# Fitting an antibody to a DUF3343 protein

Picture a lysine on a loop, its long side chain ending in a positive charge that an antibody can meet with a salt bridge and hydrogen bonds. It belongs to our target, a DUF3343 domain-containing protein from Bacteroidota.

Here is the target sequence: MEERRVFLFRNIHNVIQGEKAILEKGYWYQIIPVPSNISSECGMCIHIKENDYKFVKHLLETKGIAHSIEII

And here is our starting binder, an antibody Fv: VH: QVQLQQSGAELVRPGASVTLSCKASGYDFATLQIHWVKQTPVHGLEWIGTIGMLFGLTAYNQKFKGKAILTAGKSSSTAYMELRSLTSEDSAVYYCTGIEYDIDYWGQGTLVTVSA VL: DVVMTQTPLSLPVSLGDQASISCRSSQSLLQSNGDNDVHWYLQKPGQSPNLLIYKGSIRLSGVPDRFSGSGSGTDFTLKISRVEAEDLGVYFCSQTYRLPLTFGGGTKLEIK

Predicted complex (target, then binder):
Amino acid sequence: MEERRVFLFRNIHNVIQGEKAILEKGYWYQIIPVPSNISSECGMCIHIKENDYKFVKHLLETKGIAHSIEII
Amino acid sequence: QVQLQQSGAELVRPGASVTLSCKASGYDFATLQIHWVKQTPVHGLEWIGTIGMLFGLTAYNQKFKGKAILTAGKSSSTAYMELRSLTSEDSAVYYCTGIEYDIDYWGQGTLVTVSA
Amino acid sequence: DVVMTQTPLSLPVSLGDQASISCRSSQSLLQSNGDNDVHWYLQKPGQSPNLLIYKGSIRLSGVPDRFSGSGSGTDFTLKISRVEAEDLGVYFCSQTYRLPLTFGGGTKLEIK
């Protein structure tokens, strides 16, 4: 239950787009609930391994998928 | 606690297809992701692929693309794996595992025997 | 693909002995936050694998403290301080660093 790098999205559609892009590149990921201490319009986020998140950030930017990044 | 109940043993002919099921209970639906794993004496444990129960999105081990098809019945809380064009190399015990955060749970396994 | 190499393949012991099982990965499984993406399972005869240790060293709730995991990067060890009959079976390591998920070949813990 250590710190987790997560990607936050505006809505479920963007979560699905993000998940699909991440899967196509073969990154490990996990869909988890957004913690109550983080303000978000979407109740789900994507946990990414710490060594992968900068690559995933670039991937999502290239695909035009809006997101933000938190450590939870 | 997540519990996974798998369908019963299958005895099938080469060339046929079979669908295995994995019913989940006691899970947080938003976070449950089901993985399928093949176990044989020769190859040990091999990851087949994964399916997210909420959205049905899948990823496959390249070795099993075209062999395995993963689907999910959201209302029945059941994951399915279809194995196509069976050969003797597909004879194995097949597990479903549920990952919720860092903890996984395993079904009891389904023995598939492919015999002429 | 990350290759997980487990040794020994068979580990005969007497009850009460210490047992030590090694798992080596073909690349580092260490994340920059300090997590090691390696996990340990026991498969008892006739059963499915059950998680014992995750992230290299964290015992699952209900797992006896005679089980411990250690190591970092590419070299990982599972130790059992005093083997009991209920500990017999096949131990597997696995990695979740990268897809496809992969497993070690297994170590059979058995009575000599």
């Amino acid at each position: 239950m250590e710190e987790r790098r997560v990607f936050l999205f505006r809505n479920i559609h963007n979560v699905i787009q993000g998940e699909k892009a991440i899967l196509e590149k073969g990154y490990w990921y996990q869909i988890i609930p957004v913690p109550s201490n983080i303000s978000s319009e979407c109740g789900m986020c994507i946990h990414i391994k710490e060594n992968d998140y900068k690559f995933v950030k670039h991937l999502l930017e290239t695909k035009g998928i809006a997101h933000s990044i938190e450590i939870i | 606690q997540v519990q996974l109940q798998q369908s019963g043993a299958e005895l099938v002919r080469p060339g046929a297809s079979v669908t295995l099921s994995c019913k989940a209970s006691g899970y947080d639906f938003a976070t449950l992701q089901i993985h399928w794993v093949k176990q044989t004496p020769v190859h040990g444990l091999e990851w087949i692929g994964t399916i997210g129960m909420l959205f049905g999105l899948t990823a496959y081990n390249q070795k099993f693309k075209g062999k395995a098809i993963l689907t999910a019945g959201k209302s029945s809380s059941t994951a399915y794996m279809e194995l196509r064009s069976l050969t003797s190399e597909d004879s194995a015990v097949y597990y479903c595992t549920g990952i919720e955060y860092d903890i996984d749970y395993w079904g009891q396994g389904t023995l598939v025997t492919v015999s002429a | 693909d990350v290759v997980m190499t487990q040794t020994p393949l068979s580990l005969p012991v007497s009850l009460g002995d210490q047992a030590s099982i090694s798992c080596r990965s073909s690349q580092s499984l260490l994340q920059s936050n300090g997590d090691n993406d390696v996990h340990w399972y026991l498969q008892k005869p006739g059963q499915s694998p059950n998680l014992l240790i995750y992230k290299g060293s964290i015992r699952l709730s209900g797992v006896p403290d005679r089980f411990s995991g250690s190591g970092s990067g590419t070299d990982f060890t599972l130790k059992i301080s005093r083997v009991e009959a209920e500990d017999l079976g096949v131990y597997f390591c696995s990695q979740t660093y990268r897809l496809p998920l992969t497993f070690g070949g297994g170590t059979k813990l058995e009575i000599k």

Numbering runs sequentially along each chain. Every structure and every effect on binding you will meet is computed, not measured.

That lysine is the target's K49, and the light chain gathers around it and nearby N51. The heavy chain covers the target's helix from I12 to L23, along with strand residues R4, Q30, I32, P33 and M44. We compare each variant with the current lead, beginning with this design.

## 1. Heavy-chain L57E

It would seem, from the prediction, that heavy-chain L57E leaves affinity for the target lower. The leucine, in CDR-H2, rests against the target's E19. With glutamate there, no reliable pose emerges, so we cannot read new contacts. Repulsion between neighboring acids is a reasonable guess.

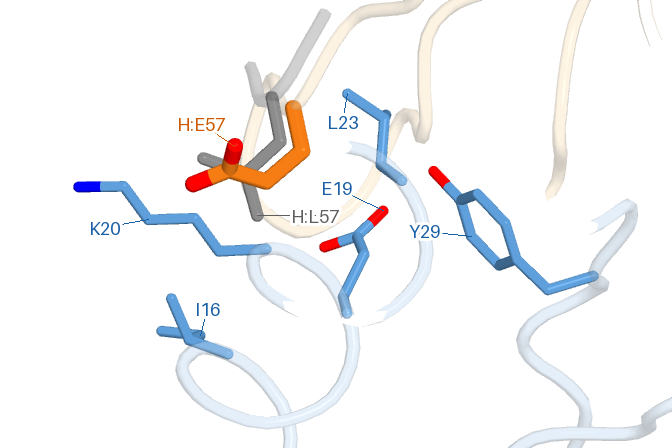
Heavy-chain L57E near the target's E19, K20 and L23, with the old side chain gray, the new one orange and target residues blue. Only one of the repeated predictions is pictured each time, with dashes for its possible hydrogen bonds; only those that persist from model to model count as bonds in the text.

## 2. Heavy-chain L54E and F55M

If heavy-chain L54E and F55M are introduced together, binding is expected to weaken. In the current lead, these CDR-H2 residues cover hydrophobic ground: the leucine meets the target's M44, the phenylalanine its I12 and I16. The variant's pose is uncertain. Burying a charge could be costly, as could losing the ring, and we cannot separate them.

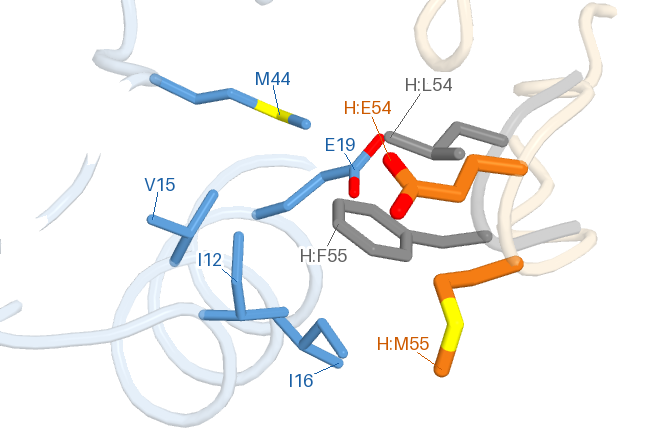
Heavy-chain L54E and F55M, laid onto the earlier pose, near the target's I12, I16 and M44.

## 3. Heavy-chain A59Y

The heavy-chain A59Y variant's predicted affinity rises above the current lead's. Alanine at this CDR-H2 position reaches only the target's L23. Tyrosine keeps that contact and extends to G26. Glycine has no side chain, so it plausibly leaves room for a flat ring to settle against the backbone. We carry A59Y forward.

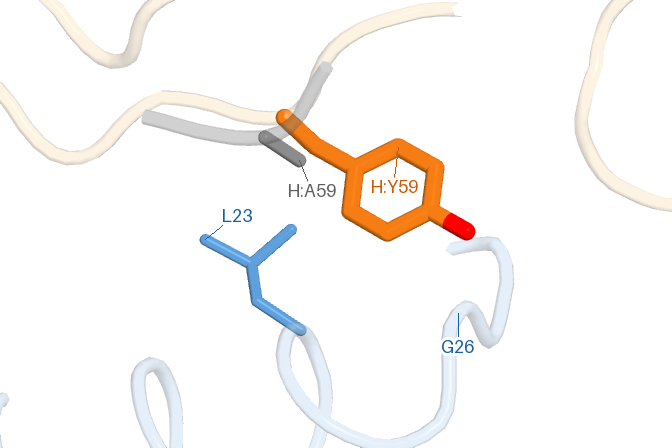
Heavy-chain A59Y beside the target's L23 and G26.

## 4. Heavy-chain D102S and light-chain D35V

Modelled binding with heavy-chain D102S and light-chain D35V worsens. Serine gives up the CDR-H3 aspartate's salt bridge to the target's R4. In CDR-L1, valine touches the target's E2, where aspartate had no stable contact, and smaller contacts shift elsewhere. The lost bridge is the natural suspect, though neither edit is tried alone.

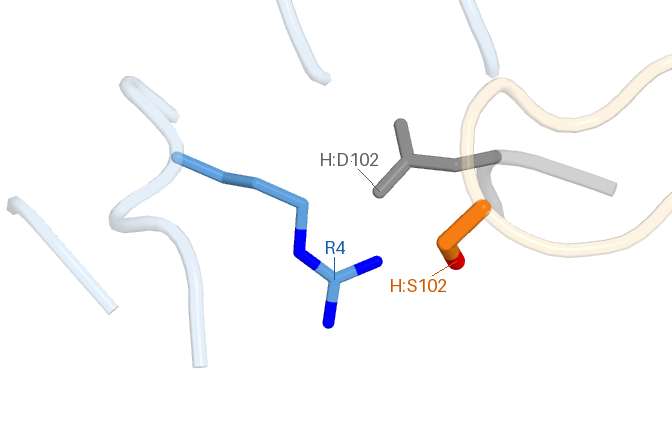
Heavy-chain D102S beside the target's R4.

## 5. Light-chain Y97R

With light-chain Y97R on the binder, predicted binding is sharply down against the current lead. This CDR-L3 tyrosine hydrogen-bonds to the target's N51, while arginine forms a salt bridge with D52 instead. Why would that be a poor trade? Perhaps an exposed charge pair, competing with water, cannot repay the loss of the tyrosine's fit.

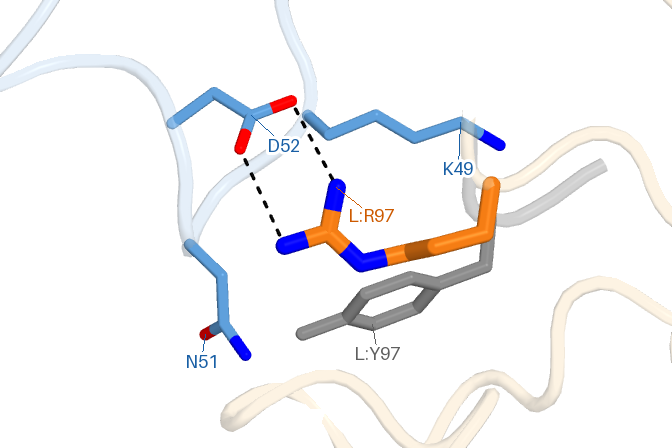
Light-chain Y97R near the target's K49, N51 and D52.

## 6. Heavy-chain Q33N

Once heavy-chain Q33N is in place, the binder is predicted to hold the target far more loosely. The CDR-H1 glutamine lies against the target's Y29. Asparagine offers the same amide on a shorter arm, and the complex has no dependable pose. Reach may matter here, but we have no new contacts to confirm it.

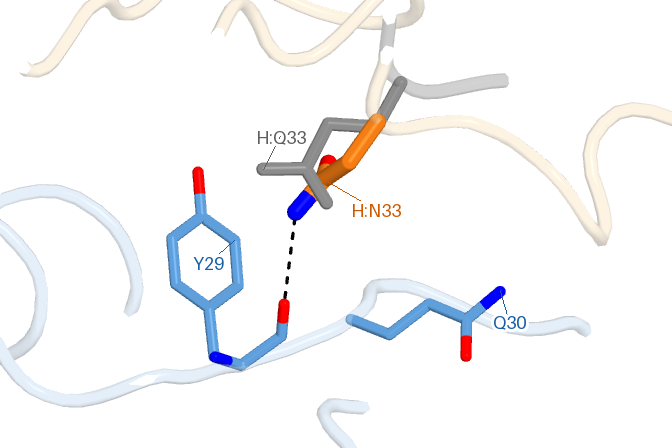
Heavy-chain Q33N near the target's Y29 and Q30.

## 7. Heavy-chain F55Y

It would seem that heavy-chain F55Y leaves computed affinity much lower. The ring still meets the target's I12 and I16, and now I31 too. Farther away, though, heavy-chain D102 loses its bridge to R4, light-chain S32 a hydrogen bond to N51, and light-chain L99 its contact with Y27. Accommodating a hydroxyl in this greasy patch may shift the whole antibody.

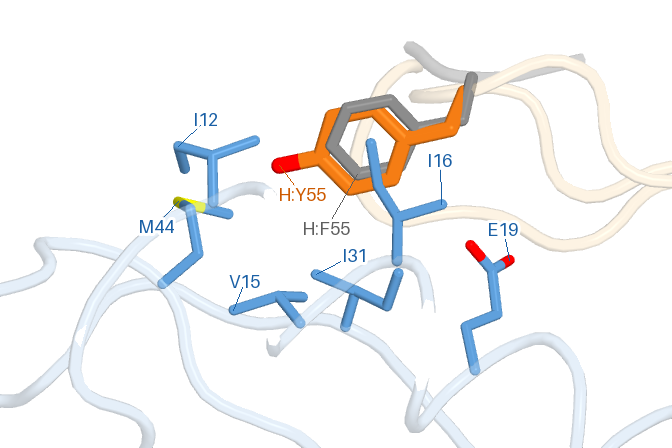
Heavy-chain F55Y among the target's I12, I16, I31 and M44.

## 8. Heavy-chain T31P

If heavy-chain T31P is introduced, binding is predicted to weaken greatly. Threonine sits against the target's strand at I31 and I32, whereas proline makes no lasting contact. Proline restricts the backbone and may reshape CDR-H1. A new salt bridge from light-chain K55 to the target's E2 does not appear to compensate.

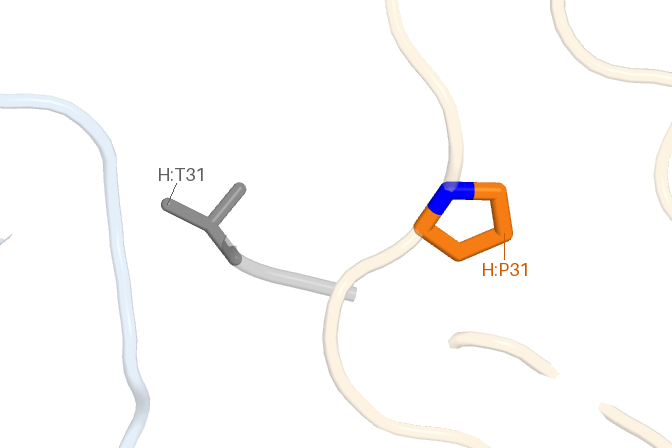
Heavy-chain T31P, with the old binder laid onto the new pose and no target residue close enough to draw.

## 9. Heavy-chain L57A and light-chain T96N

With heavy-chain L57A and light-chain T96N, predicted affinity climbs well above the current lead's. The leucine touches the target's E19 and K20, and alanine retains only E19. In CDR-L3, asparagine preserves threonine's hydrogen bonding to the target's K49. Meanwhile, heavy-chain T50 comes to rest on L23.

A smaller side chain may let CDR-H2 settle closer to the helix, but we cannot credit either edit alone. Both go forward, joining A59Y.

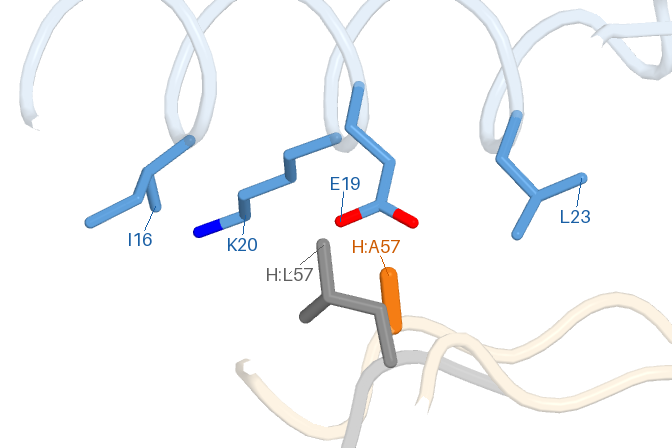
Heavy-chain L57A beside the target's I16, E19, K20 and L23.

## 10. Heavy-chain Q33Y and light-chain Y97E

Computed binding with heavy-chain Q33Y and light-chain Y97E worsens markedly. These edits replace the glutamine against the target's Y29 and the tyrosine bonded to its N51, and no trustworthy pose results. The new ring might crowd the interface, or the new acid might repel the target's D52.

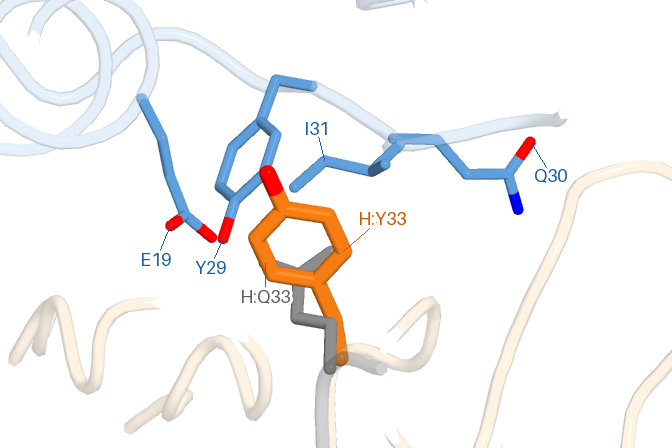
Heavy-chain Q33Y, laid onto the earlier pose, near the target's Y29, Q30 and I31.

## 11. Heavy-chain T58F and light-chain Y54G

Put heavy-chain T58F and light-chain Y54G on the binder, and predicted binding is far down. The CDR-H2 phenylalanine only grazes the target's L23, just as threonine does. Glycine removes a framework tyrosine's hydrogen bond to the target's E2. Heavy-chain F55 gains contact with I31, but the bridge to R4 disappears and light-chain D35 ends up near the like-charged E2. Disruption of this charged corner may explain the result, though the edits remain entangled.

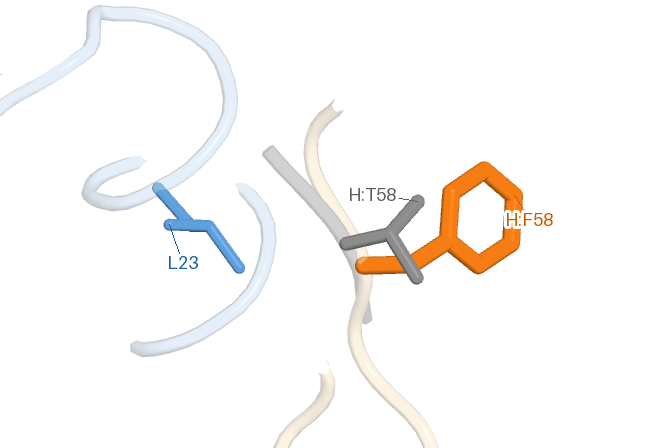
Heavy-chain T58F beside the target's L23.

## 12. Heavy-chain Q33N

Once heavy-chain Q33N is made in the current lead, the binder is again expected to bind far more loosely. This time we can read the contacts: asparagine hydrogen-bonds to the target's Y29 in place of glutamine's packing. Heavy-chain L54 leaves the target's M44, while light-chain K55 bridges to E2. The new polar contacts seem a poor substitute for glutamine's fit.

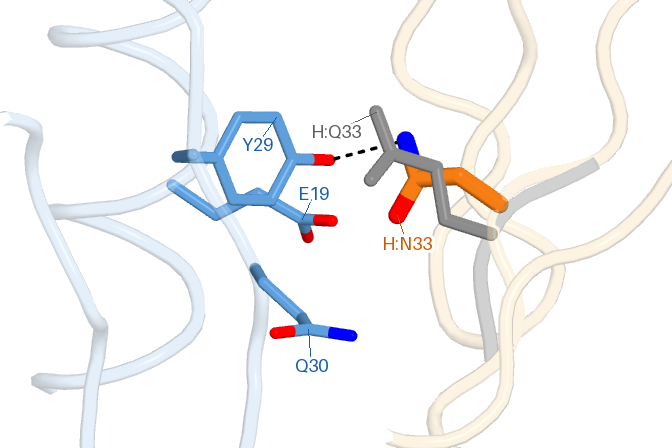
Heavy-chain Q33N near the target's E19, Y29 and Q30.

## 13. Light-chain Y97R

It would seem that light-chain Y97R leaves predicted affinity lower in this background too. Again, a hydrogen bond to the target's N51 gives way to a salt bridge with D52. Light-chain L30 also loses its backbone bond to N51, and light-chain Q31 its packing there, while gaining a bond to the target's E50 backbone. The tyrosine may help organize the grip around N51.

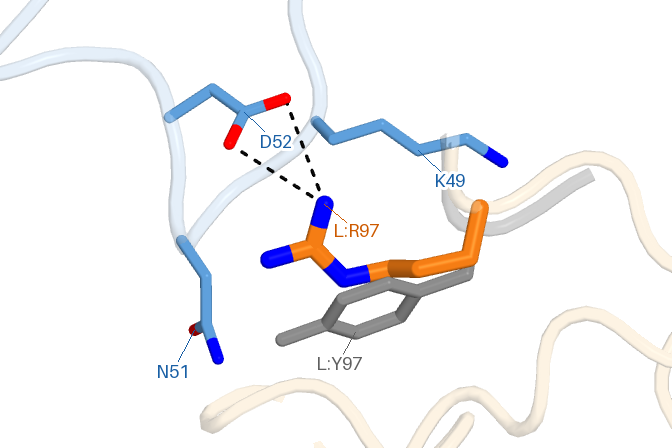
Light-chain Y97R beside the target's K49, N51 and D52.

## 14. Heavy-chain T50A

If heavy-chain T50A is introduced, modelled binding weakens. This CDR-H2 threonine touches the target's L23, and alanine falls short. The neighbors rearrange: heavy-chain Y59 moves from the target's G26 to Y29, heavy-chain Q33 loses Y29, and heavy-chain F55 picks up I31. Threonine probably fills a space that keeps those neighbors in position.

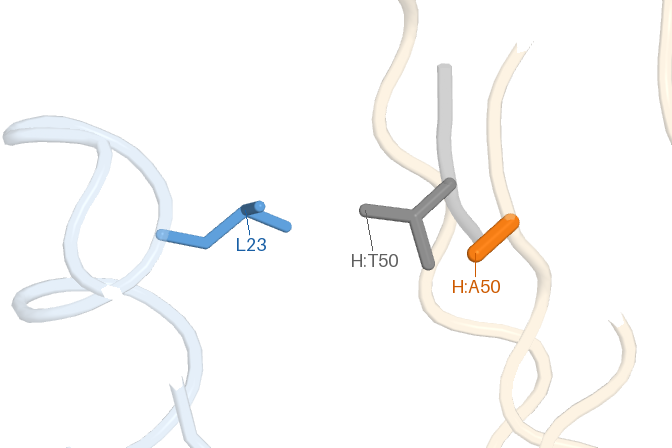
Heavy-chain T50A beside the target's L23.

## 15. Light-chain Y97A

The light-chain Y97A variant's computed affinity sinks below the current lead's. The hydrogen bond to the target's N51 goes, and alanine merely brushes W28, K49 and D52. The target's E2 gains both an attractive neighbor, light-chain K55, and a repulsive one, light-chain D35. Since a neutral replacement also fares worse, the tyrosine itself seems to contribute.

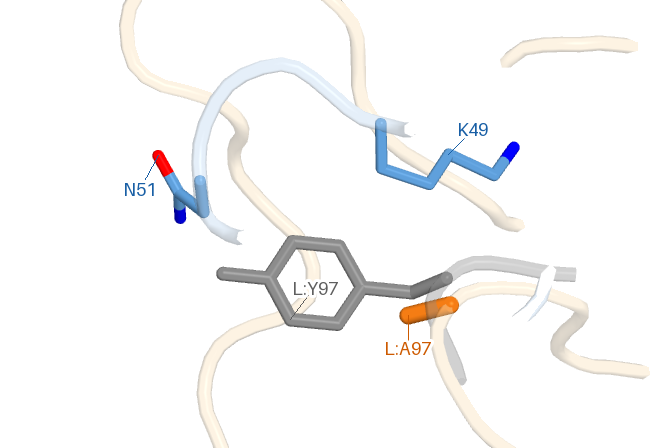
Light-chain Y97A near the target's K49 and N51.

## 16. Heavy-chain Y101K

Predicted binding with heavy-chain Y101K worsens. This CDR-H3 tyrosine lies against the target's R4 and I32 and makes a backbone hydrogen bond with Q30. Lysine keeps none of this. Heavy-chain D102 loses R4 and heavy-chain T50 loses L23, although light-chain K55 bridges to E2. A ring can lie along an arginine, whereas another positive charge is likely repelled.

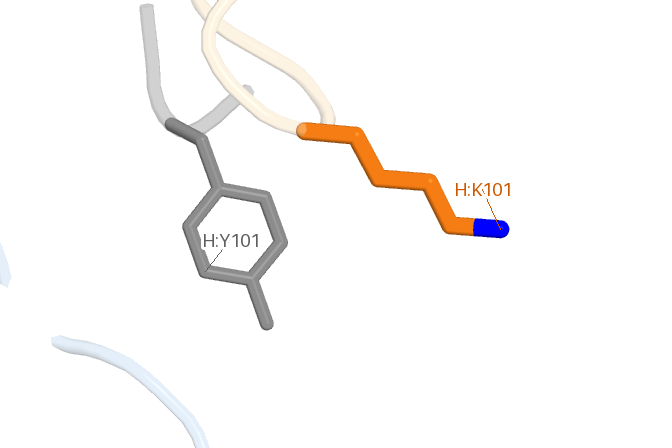
Heavy-chain Y101K, with the old binder laid onto the new pose and no target residue near enough to show.

## 17. Heavy-chain Y59R and light-chain I58T

With heavy-chain Y59R and light-chain I58T on the binder, expected binding is down. Arginine still touches the target's L23 and hydrogen-bonds to its E24 backbone, but gives up G26. The light-chain position, in CDR-L2, has no persistent contact before or after. That points toward the lost ring, although an indirect light-chain effect remains possible.

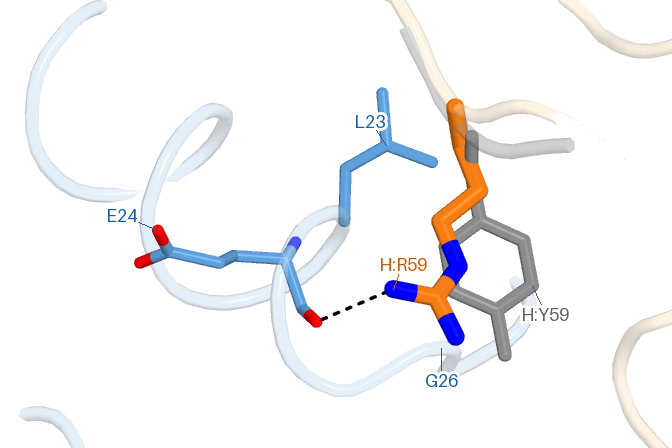
Heavy-chain Y59R beside the target's L23, E24 and G26.

## 18. Heavy-chain I99A

Once heavy-chain I99A is in place, the binder is predicted to hold the target more tightly. Locally, we see a loss: this CDR-H3 position gives up a backbone hydrogen bond with the target's Q30 and now only skims it. Light-chain L30 also loses its bond to N51. But heavy-chain F29 now reaches the target's I31 and M44, and heavy-chain L32 reaches M44. Removing bulk may let CDR-H1 settle onto those hydrophobic strands. We keep the edit.

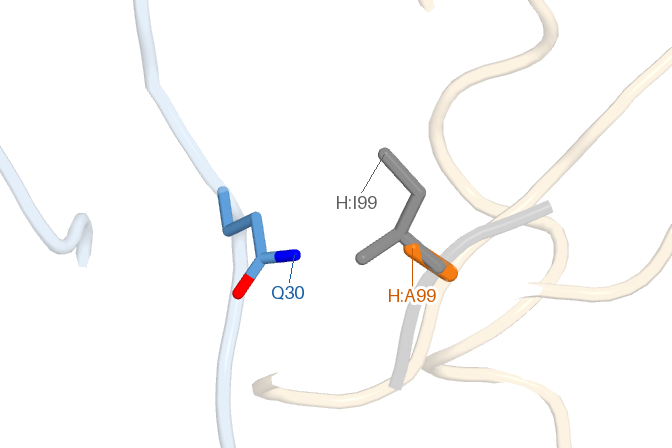
Heavy-chain I99A beside the target's Q30.

## What this target wants

Our best design carries heavy-chain L57A, A59Y and I99A with light-chain T96N. It is predicted to bind far better than the start, with a confidently modelled interface.

Here is its sequence: VH: QVQLQQSGAELVRPGASVTLSCKASGYDFATLQIHWVKQTPVHGLEWIGTIGMLFGATYYNQKFKGKAILTAGKSSSTAYMELRSLTSEDSAVYYCTGAEYDIDYWGQGTLVTVSA VL: DVVMTQTPLSLPVSLGDQASISCRSSQSLLQSNGDNDVHWYLQKPGQSPNLLIYKGSIRLSGVPDRFSGSGSGTDFTLKISRVEAEDLGVYFCSQNYRLPLTFGGGTKLEIK

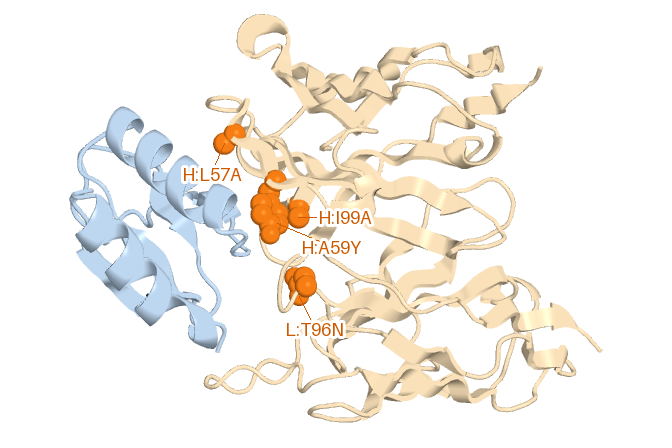
The final complex, with the target pale blue, the binder pale orange and side chains that differ from the start as orange spheres.

The predictions favor nonpolar cover for the target's I16, I31 and M44, supplied by heavy-chain F29, L32, L54 and F55. Around the target's L23 and G26, they favor heavy-chain threonine at 50 and tyrosine at 59, and against its Y29, glutamine at heavy-chain 33. Small side chains suit heavy-chain 99 and possibly 57, whose alanine arrives only in a paired edit.

At the polar patches, the favored arrangement sets heavy-chain Y101 and D102 against the target's R4. Light-chain D37 and N96 hold the target's K49, while light-chain Q31, S32 and Y97 hydrogen-bond to N51.

The predictions discourage an acid beside the target's E19, a lysine facing its R4, a hydroxyl on heavy-chain F55 and proline at heavy-chain 31. They also discourage shortening heavy-chain Q33 or replacing light-chain Y97, even when a new hydrogen bond or salt bridge appears. On this target, they favor side chains that let their neighbors fit as well.